A protein surface that mixes exposed methionines with acidic side chains poses a double problem: a partner must cover the nonpolar groups while leaving the charges paired or in water. The bacterial biotin carboxyl carrier protein subunit of acetyl-CoA carboxylase presented such a site to an 84-residue minibinder. All structures and binding outcomes described here were computed, and none was measured.

Target sequence: MIRVNSEMAGSVWKLLVAVGDEVAEGADLLLLESMKMEIPVAAPAKGKVAEIRVEEGETVAEGQLLLVLAS

Starting binder: MRERVLARAAELRAFIESPEVRRALGGRRRQFVRILAILDRALESGLLDYYTDEDLEQWDRLLRRLRETAEEELRRWRRRRARR

In silico complex, binder last:
């Protein structure tokens, strides 16, 4: 299990994956709005999306768990 | 604060361009490059002139966390290579 935590505070602008999707290392998982910019959150490793812990529009804190990948 | 953010970005860019760090990051390097490009676009477009101190502090913290992540990945990669 690979935890994908936010590197920054912001809001979830767009989710790009769903539970069950397989993702490659480096694939975009979601876009955050922060610092007046759209910033992608990428998969740290290949895996399958096991859980999504956030919703579009949700404000997230630095270090907050966003989703979990099963490797 | 602006100058500190830009200096930290330059240091991170140089760090992730080194051959060893490139290998250690693998596909994850793309994310670092994209975040640095976002900052470059903000600079080129004049958006940085509109940043508050809070925006700049958030960039500074993001760049610090990215550097720490890259250093951790390099340490892991070096340990894998040293196992014999």
């Amino acid at each position: 299990m690979i935890r994908v935590n936010s590197e920054m505070a912001g809001s979830v602008w767009k989710l790009l994956v769903a539970v069950g999707d397989e993702v490659a290392e480096g694939a975009d998982l979601l876009l955050l709005e922060s610092m007046k910019m759209e910033i992608p959150v990428a998969a740290p490793a290949k895996g399958k999306v096991a859980e999504i812990r956030v919703e579009e529009g949700e404000t997230v804190a630095e270090g907050q768990l966003l989703l979990v990948l099963a490797s | 604060m602006r100058e500190r953010v830009l200096a930290r970005a330059a240091e991170l860019r140089a760090f992730i361009e080194s051959p060893e760090v490139r290998r250690a990051l693998g596909g994850r390097r793309r994310q670092f490059v994209r975040i640095l490009a976002i900052l470059d676009r903000a600079l080129e477009s004049g958006l940085l002139d509109y940043y508050t101190d809070e925006d700049l502090e958030q960039w500074d913290r993001l760049l610090r966390r990215l550097r720490e992540t890259a250093e951790e990945e390099l340490r892991r990669w070096r340990r894998r290579r040293a196992r014999r």

In the starting model, binder helix 3 laid Ile35 and Ile38 against the target strand bearing Met37 and Ile39. Helix 4 covered target Met8 and Met35 and formed salt bridges with target Glu7, Lys36 and Glu62. Each trial altered the parent, meaning the best binder so far, and was compared with it.

The first trial changed threonine 69 to lysine, and the predicted stability of the complex was essentially unchanged. On helix 4, threonine had only grazed target Glu7, whereas lysine reached it and formed a salt bridge. The cost of desolvating both charges may have offset their attraction, and the substitution was not kept.

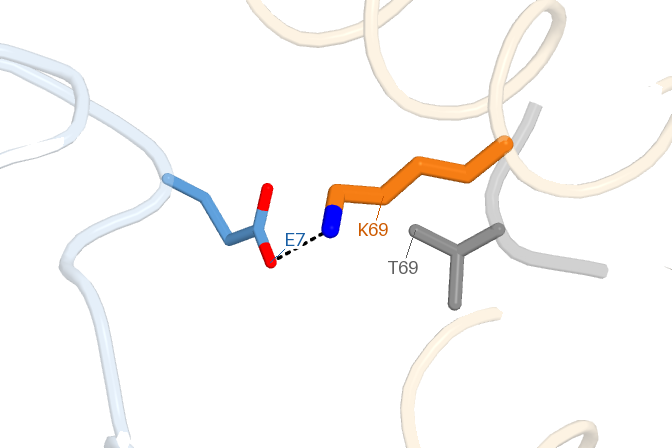
Threonine 69 to lysine beside target Glu7, with the old side chain gray, the new one orange and target residues blue. Throughout, dashed lines are the polar contacts of just the one model drawn; only those that persist from model to model count as bonds in the text.

Predicted binding after changing leucine 25 to phenylalanine and glutamine 58 to tyrosine was far worse than the parent's. Leu25, on binder helix 2, had brushed target Glu25, while Gln58, on helix 4, had hydrogen-bonded to target Ser34 and rested on Met35. The variant could not be placed reliably, so no new contacts explained the loss.

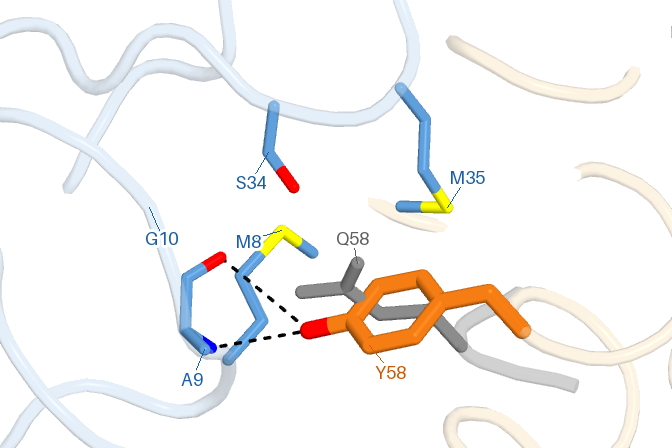
Glutamine 58 to tyrosine, with target Met8, Ser34 and Met35.

With arginine 28 changed to glutamine and arginine 61 to proline, binding was expected to decrease. Binder Arg28 had lain against target Glu25 and Pro44, and binder Arg61 had paired with target Glu62. No dependable pose emerged. Proline removed a charge and probably disturbed helix 4, although either substitution could have contributed.

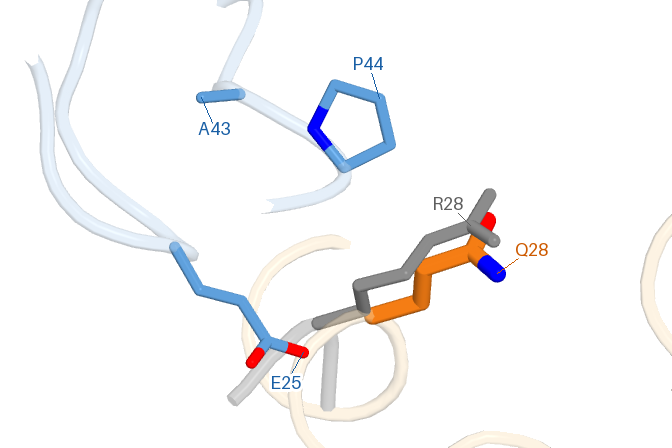
Arginine 28 to glutamine, with target Glu25, Ala43 and Pro44.

The binder was next modified by changing arginine 65 to lysine, and its computed affinity held steady. From helix 4, lysine retained the hydrogen bond to the backbone of target Glu7 and the salt bridge to Glu62, but lost the Glu7 salt bridge and the packing against Glu62. Either cation apparently served, and arginine stayed.

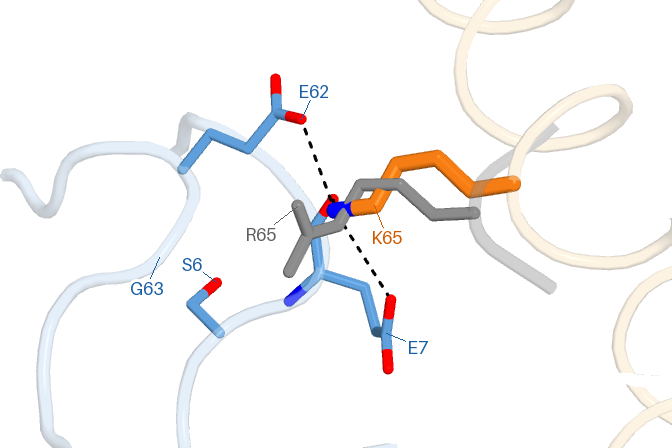
Arginine 65 to lysine, with target Glu7 and Glu62.

Changing isoleucine 35 to methionine was expected to leave binding as it was. Both side chains rested on target Ile39, suggesting that this nonpolar contact tolerated a different shape. Elsewhere, binder Arg28 left target Pro44 and binder Gln31 lost its hydrogen bond to the target backbone at Pro40, without evident cost.

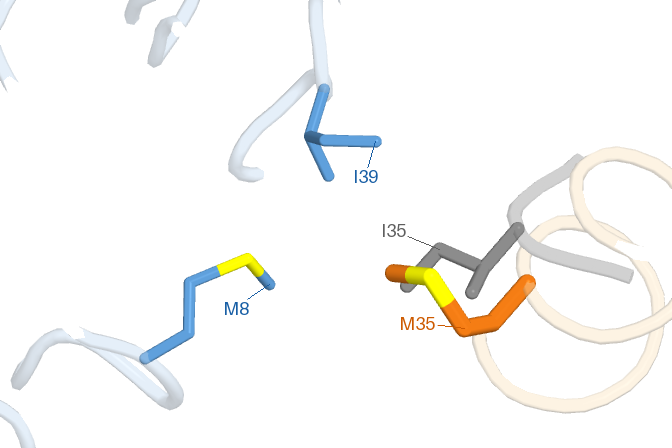
Isoleucine 35 to methionine, with target Met8 and Ile39.

In the mutant combining isoleucine 38 to aspartate with leucine 62 to aspartate, predicted binding was greatly diminished. The isoleucine had covered target Met37 and Ile39, and the leucine target Met8. The variant had no reliable pose, but carboxylates would plausibly resist giving up water to face these nonpolar groups.

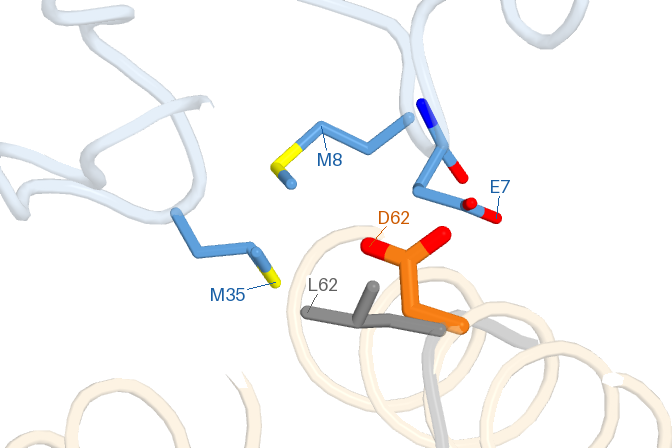
Leucine 62 to aspartate, overlaid on the parent's pose, with target Glu7, Met8 and Met35.

Tried alone, glutamine 58 to tyrosine destabilized the modelled complex. The ring lay against target Met8 and Met35, and a hydrogen bond to the target backbone at Ala9 replaced the one to Ser34. Although helix 3 also gained contacts, binder Tyr51 lost its hold on target Met35 and Lys36. Accommodating the ring may have cost more than it returned.

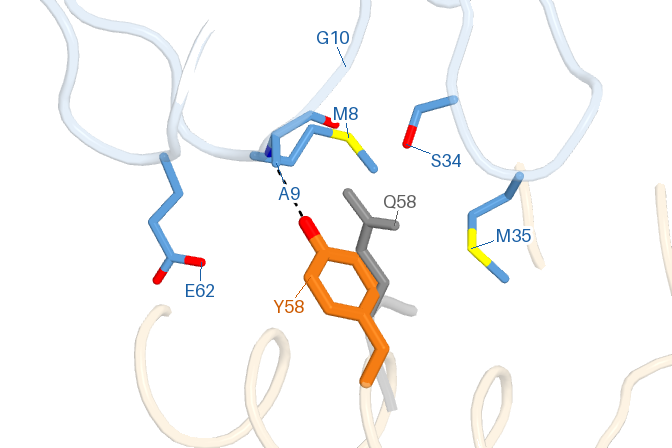
Glutamine 58 to tyrosine, with target Met8, Ala9, Ser34 and Met35.

Computed binding after changing leucine 25 to glutamate was on par with the parent's. The marginal contact with target Glu25 disappeared, as might happen harmlessly at the edge of a site. Binder Arg28 gained a salt bridge to target Glu7, while binder Gln58 lost its hydrogen bond to target Ser34.

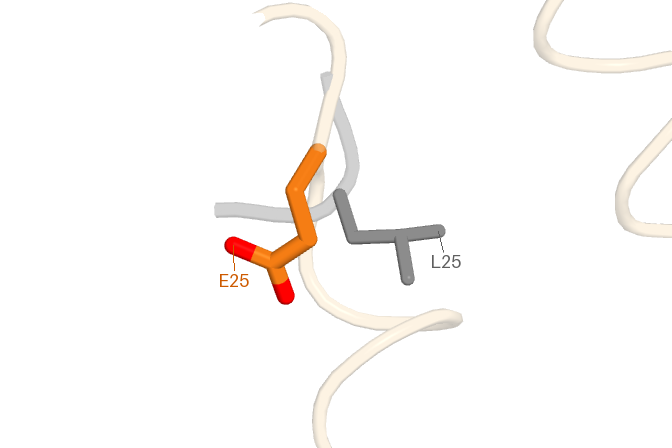
Leucine 25 to glutamate, with no target residue near enough to be drawn.

Once leucine 62 was changed to valine, binding was expected to stay level. The smaller side chain on helix 4 still met target Met8 and also touched Met35, so nonpolar character seemed to matter more than exact size. The starting design remained the parent.

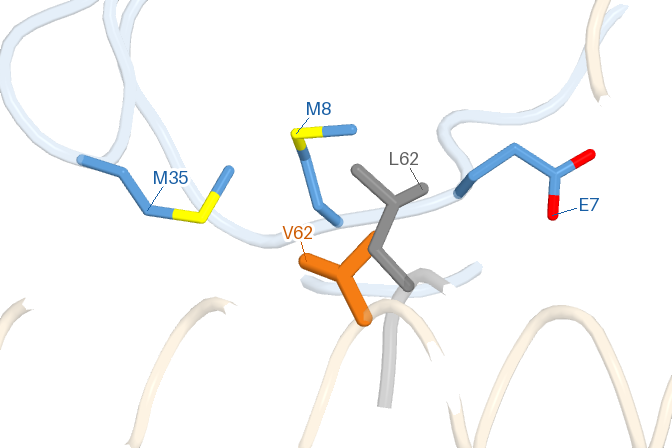
Leucine 62 to valine, with target Glu7, Met8 and Met35.

Helix 3 was then modified by changing glycine 27 to arginine and arginine 34 to methionine, and predicted affinity fell. The new arginine formed a salt bridge with target Glu25, which glycine had scarcely touched. Methionine preserved the packing against target Pro40 but forfeited the salt bridge to Asp28. One ion pair had thus replaced another, but the effects of the two substitutions could not be separated.

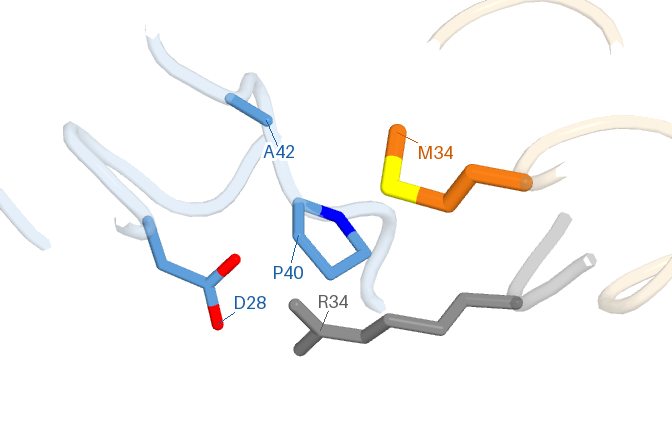
Arginine 34 to methionine, with target Asp28, Pro40 and Ala42.

Changing isoleucine 38 to valine was expected to improve binding greatly. Valine, one carbon smaller, still covered target Met37 and Ile39. Binder Arg28 exchanged its contact with target Pro44 for a salt bridge to Glu7, binder Gln31 reached target Val41, and binder Gln58 lost its bond to target Ser34. Helix 3 may have seated more comfortably, though the contacts did not explain so large a gain. This variant became the parent.

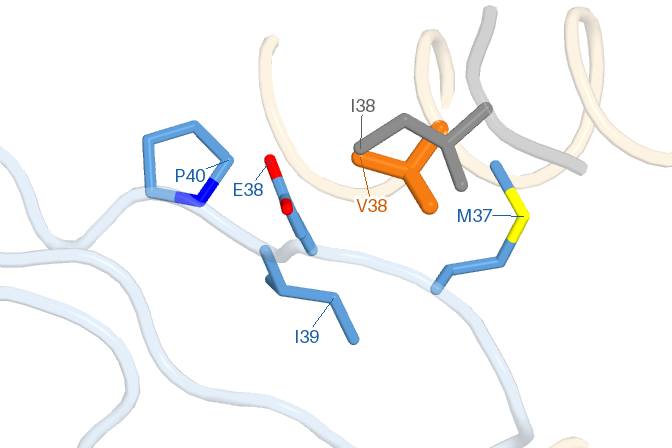
Isoleucine 38 to valine, with target Met37, Glu38, Ile39 and Pro40.

In the mutant pairing valine 38 to tyrosine with arginine 41 to lysine, modelled binding was sharply diminished. Tyrosine touched target Pro40 as well as Met37 and Ile39, while lysine lost arginine's faint contact with that strand. Binder Gln31 left target Val41, and binder Arg65 lost its hydrogen bond to target Glu7. Excess bulk at binder position 38 was a likely cause, but was not isolated.

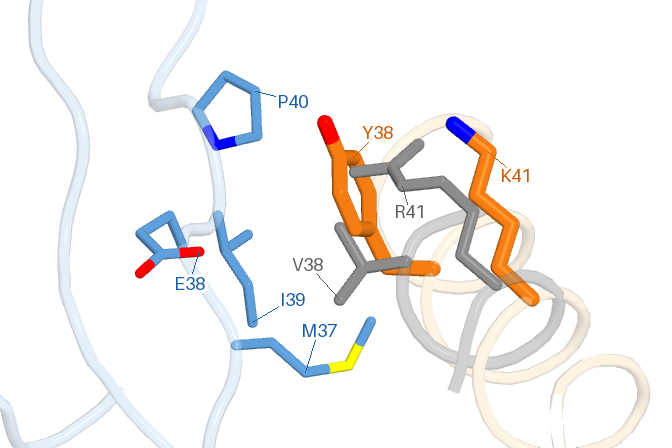
Valine 38 to tyrosine and arginine 41 to lysine, with target Met37 through Pro40.

The outcome of changing arginine 65 to tyrosine was a less stable predicted complex. Tyrosine leaned on target Glu7 but supplied neither the hydrogen bond to its backbone nor the salt bridge to target Glu62, and contacts along helix 3 rearranged. Since lysine had been tolerated, these acidic loops appeared to prefer a positive charge.

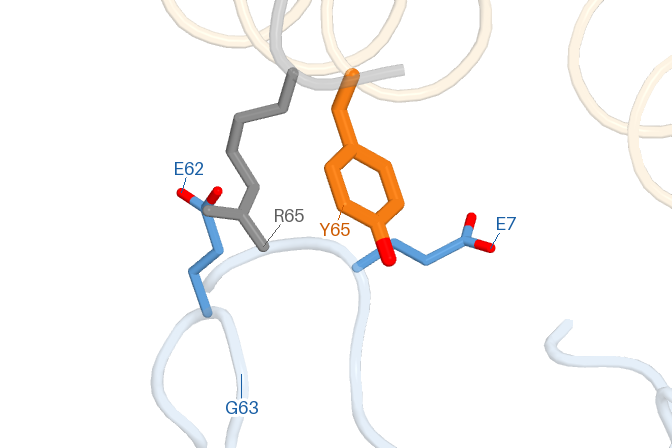
Arginine 65 to tyrosine, with target Glu7, Glu62 and Gly63.

Predicted binding after changing glycine 27 to serine was far worse than the parent's. Glycine had skimmed target Glu25, Ala43 and Pro44, whereas serine pressed against Glu25 and hydrogen-bonded to it. Meanwhile binder Arg28 and Leu66 lost contacts with target Glu7, and binder Gln31 with target Val41. Even a small side chain here may have hindered the approach of helix 3.

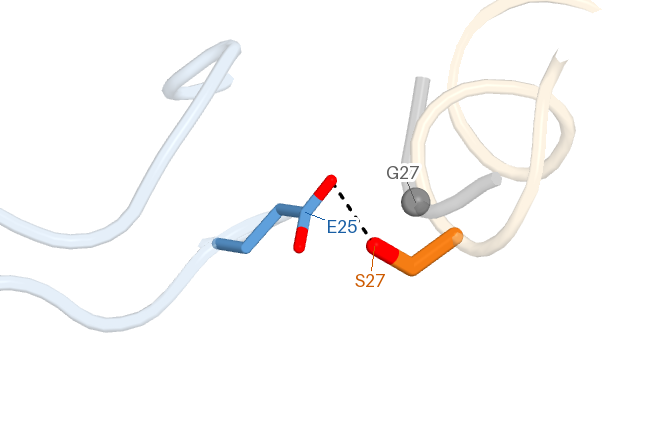
Glycine 27 to serine beside target Glu25, with the parent overlaid on the new pose.

With valine 38 changed to phenylalanine and aspartate 55 to glutamate, binding was expected to decrease steeply. Phenylalanine kept valine's contact with target Met37 but lost Ile39, and the binder shifted on the target. Glutamate, on helix 4, preserved the salt bridge to target Lys36. Suspicion again fell on an aromatic ring at binder position 38, again without a separate test.

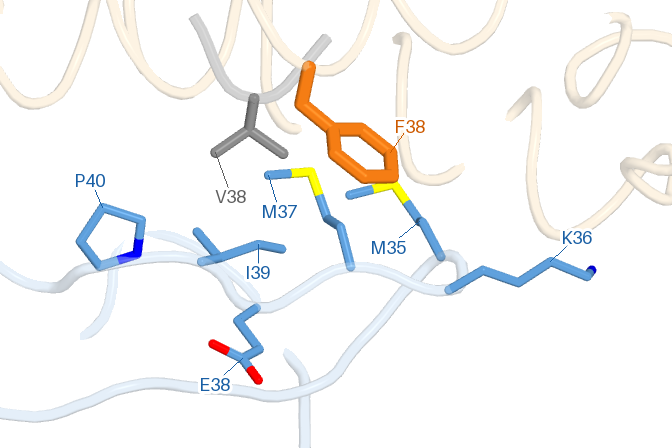
Valine 38 to phenylalanine, with target Met35 through Pro40.

The binder was modified by changing glutamine 31 to glycine and aspartate 55 to glutamate, and its predicted affinity rose. Glycine gave up glutamine's hydrogen bonds to the target backbone at Pro40 and Ala42 and its packing against Val41. Nearby, the backbone of binder Gly27 gained a hydrogen bond to target Glu25, and binder Arg28 moved from target Glu7 to Glu25 and Pro44. The longer glutamate kept its salt bridge to target Lys36 and added packing against Met35 and Lys36. A closer fit at either end of the site could have been responsible, and both substitutions passed into the new parent.

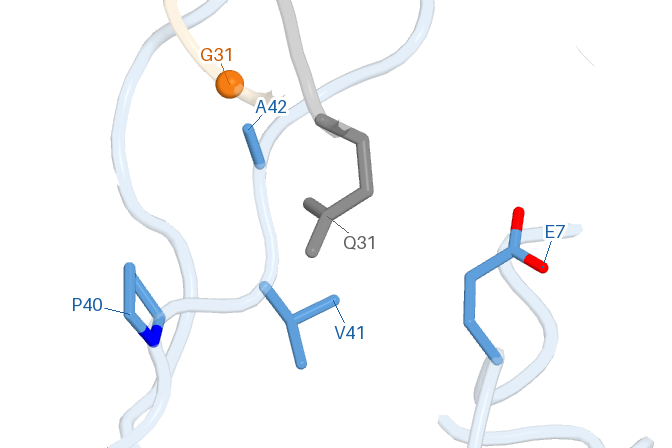
Glutamine 31 to glycine, with target Glu7, Pro40, Val41 and Ala42.

Changing glycine 27 to lysine and arginine 28 to lysine was expected to weaken binding severely. Both lysines lay against target Glu25, and the backbone hydrogen bond to it passed from binder position 27 to 28. Binder Arg30 also lost contact with target Gly26. The added positive charge yielded no salt bridge, and the result was consistent with a need for glycine at binder position 27.

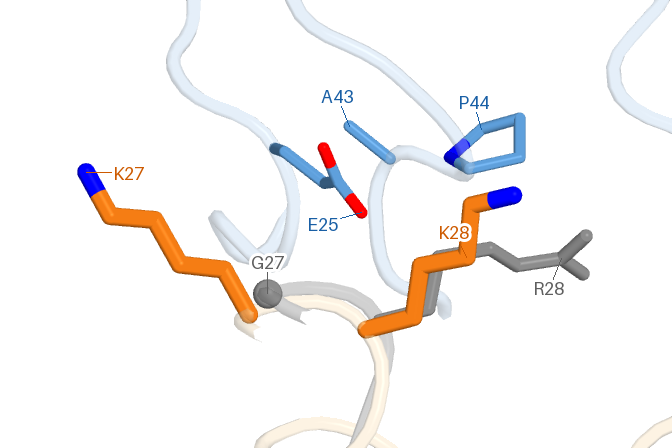
Glycine 27 to lysine and arginine 28 to lysine, with target Glu25, Ala43 and Pro44.

In the mutant combining glutamate 44 to arginine with threonine 69 to lysine, computed binding was preserved. Position 44, on binder helix 3, made no lasting target contact with either charge. Lysine replaced threonine's hydrogen bond to target Glu7 with packing and a salt bridge, while binder Arg28 and Arg30 paired with target Glu25 and Asp28, respectively. The extra ion pairs brought no clear benefit, and the parent was retained.

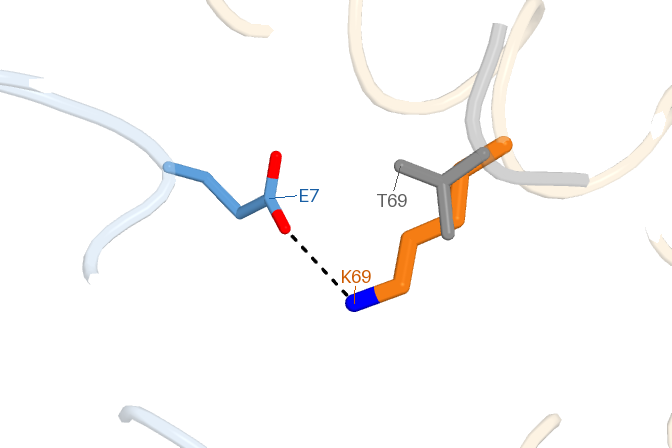
Threonine 69 to lysine, with target Glu7.

Returning glutamate 55 to aspartate while changing arginine 61 to tryptophan strongly destabilized the modelled complex. Aspartate held the salt bridge to target Lys36 but lost the packing against Met35 and Lys36. Tryptophan spread over target Glu7, Met8 and Glu62 without replacing arginine's salt bridge to Glu62. Either loss on helix 4 could have mattered.

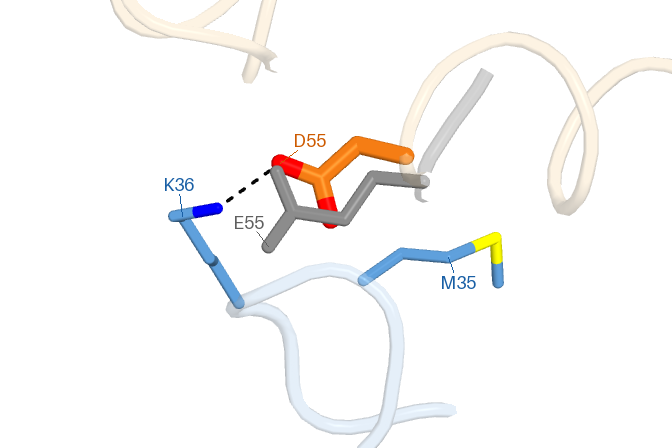
Glutamate 55 to aspartate, with target Met35 and Lys36.

The best design therefore carried glutamine 31 to glycine, isoleucine 38 to valine and aspartate 55 to glutamate. Its interface was modelled with confidence, and it was predicted to bind far better than the starting design.

Final binder: MRERVLARAAELRAFIESPEVRRALGGRRRGFVRILAVLDRALESGLLDYYTDEELEQWDRLLRRLRETAEEELRRWRRRRARR

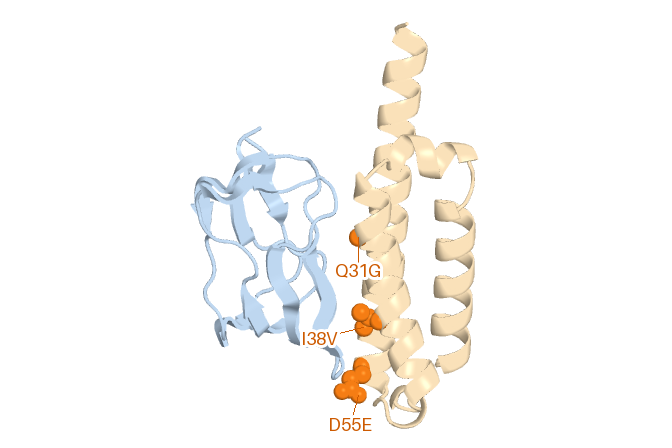
The final complex, with the target pale blue, the binder pale orange and side chains that differ from the start as orange spheres.

For this target, the predictions favored a closely fitted nonpolar center. Binder Ile35, Val38, Ala42 and Leu47 covered the target surface around Met37 and Ile39, while binder Tyr51, Gln58, Trp59 and Leu62 covered target Met35 and Met8. On the binder, position 38 did best with valine, position 58 preferred glutamine to tyrosine, and positions 35 and 62 each accepted another modest nonpolar side chain.

Around that center, the predictions favored complementary charges: binder Arg34 opposite target Asp28, binder Arg61 and a cation at 65 opposite target Glu62 and Glu7, and an acid at binder position 55 opposite target Lys36. They also favored glycine at binder position 27, and Gly31 together with Glu55. They argued against any side chain at 27 and against tyrosine at 65. Less certainly, because those substitutions came in pairs, they disfavored aromatic rings at 38, carboxylates in the nonpolar center and the loss of arginine at 34 or 61. Additional hydrogen bonds or salt bridges did not by themselves ensure better predicted binding.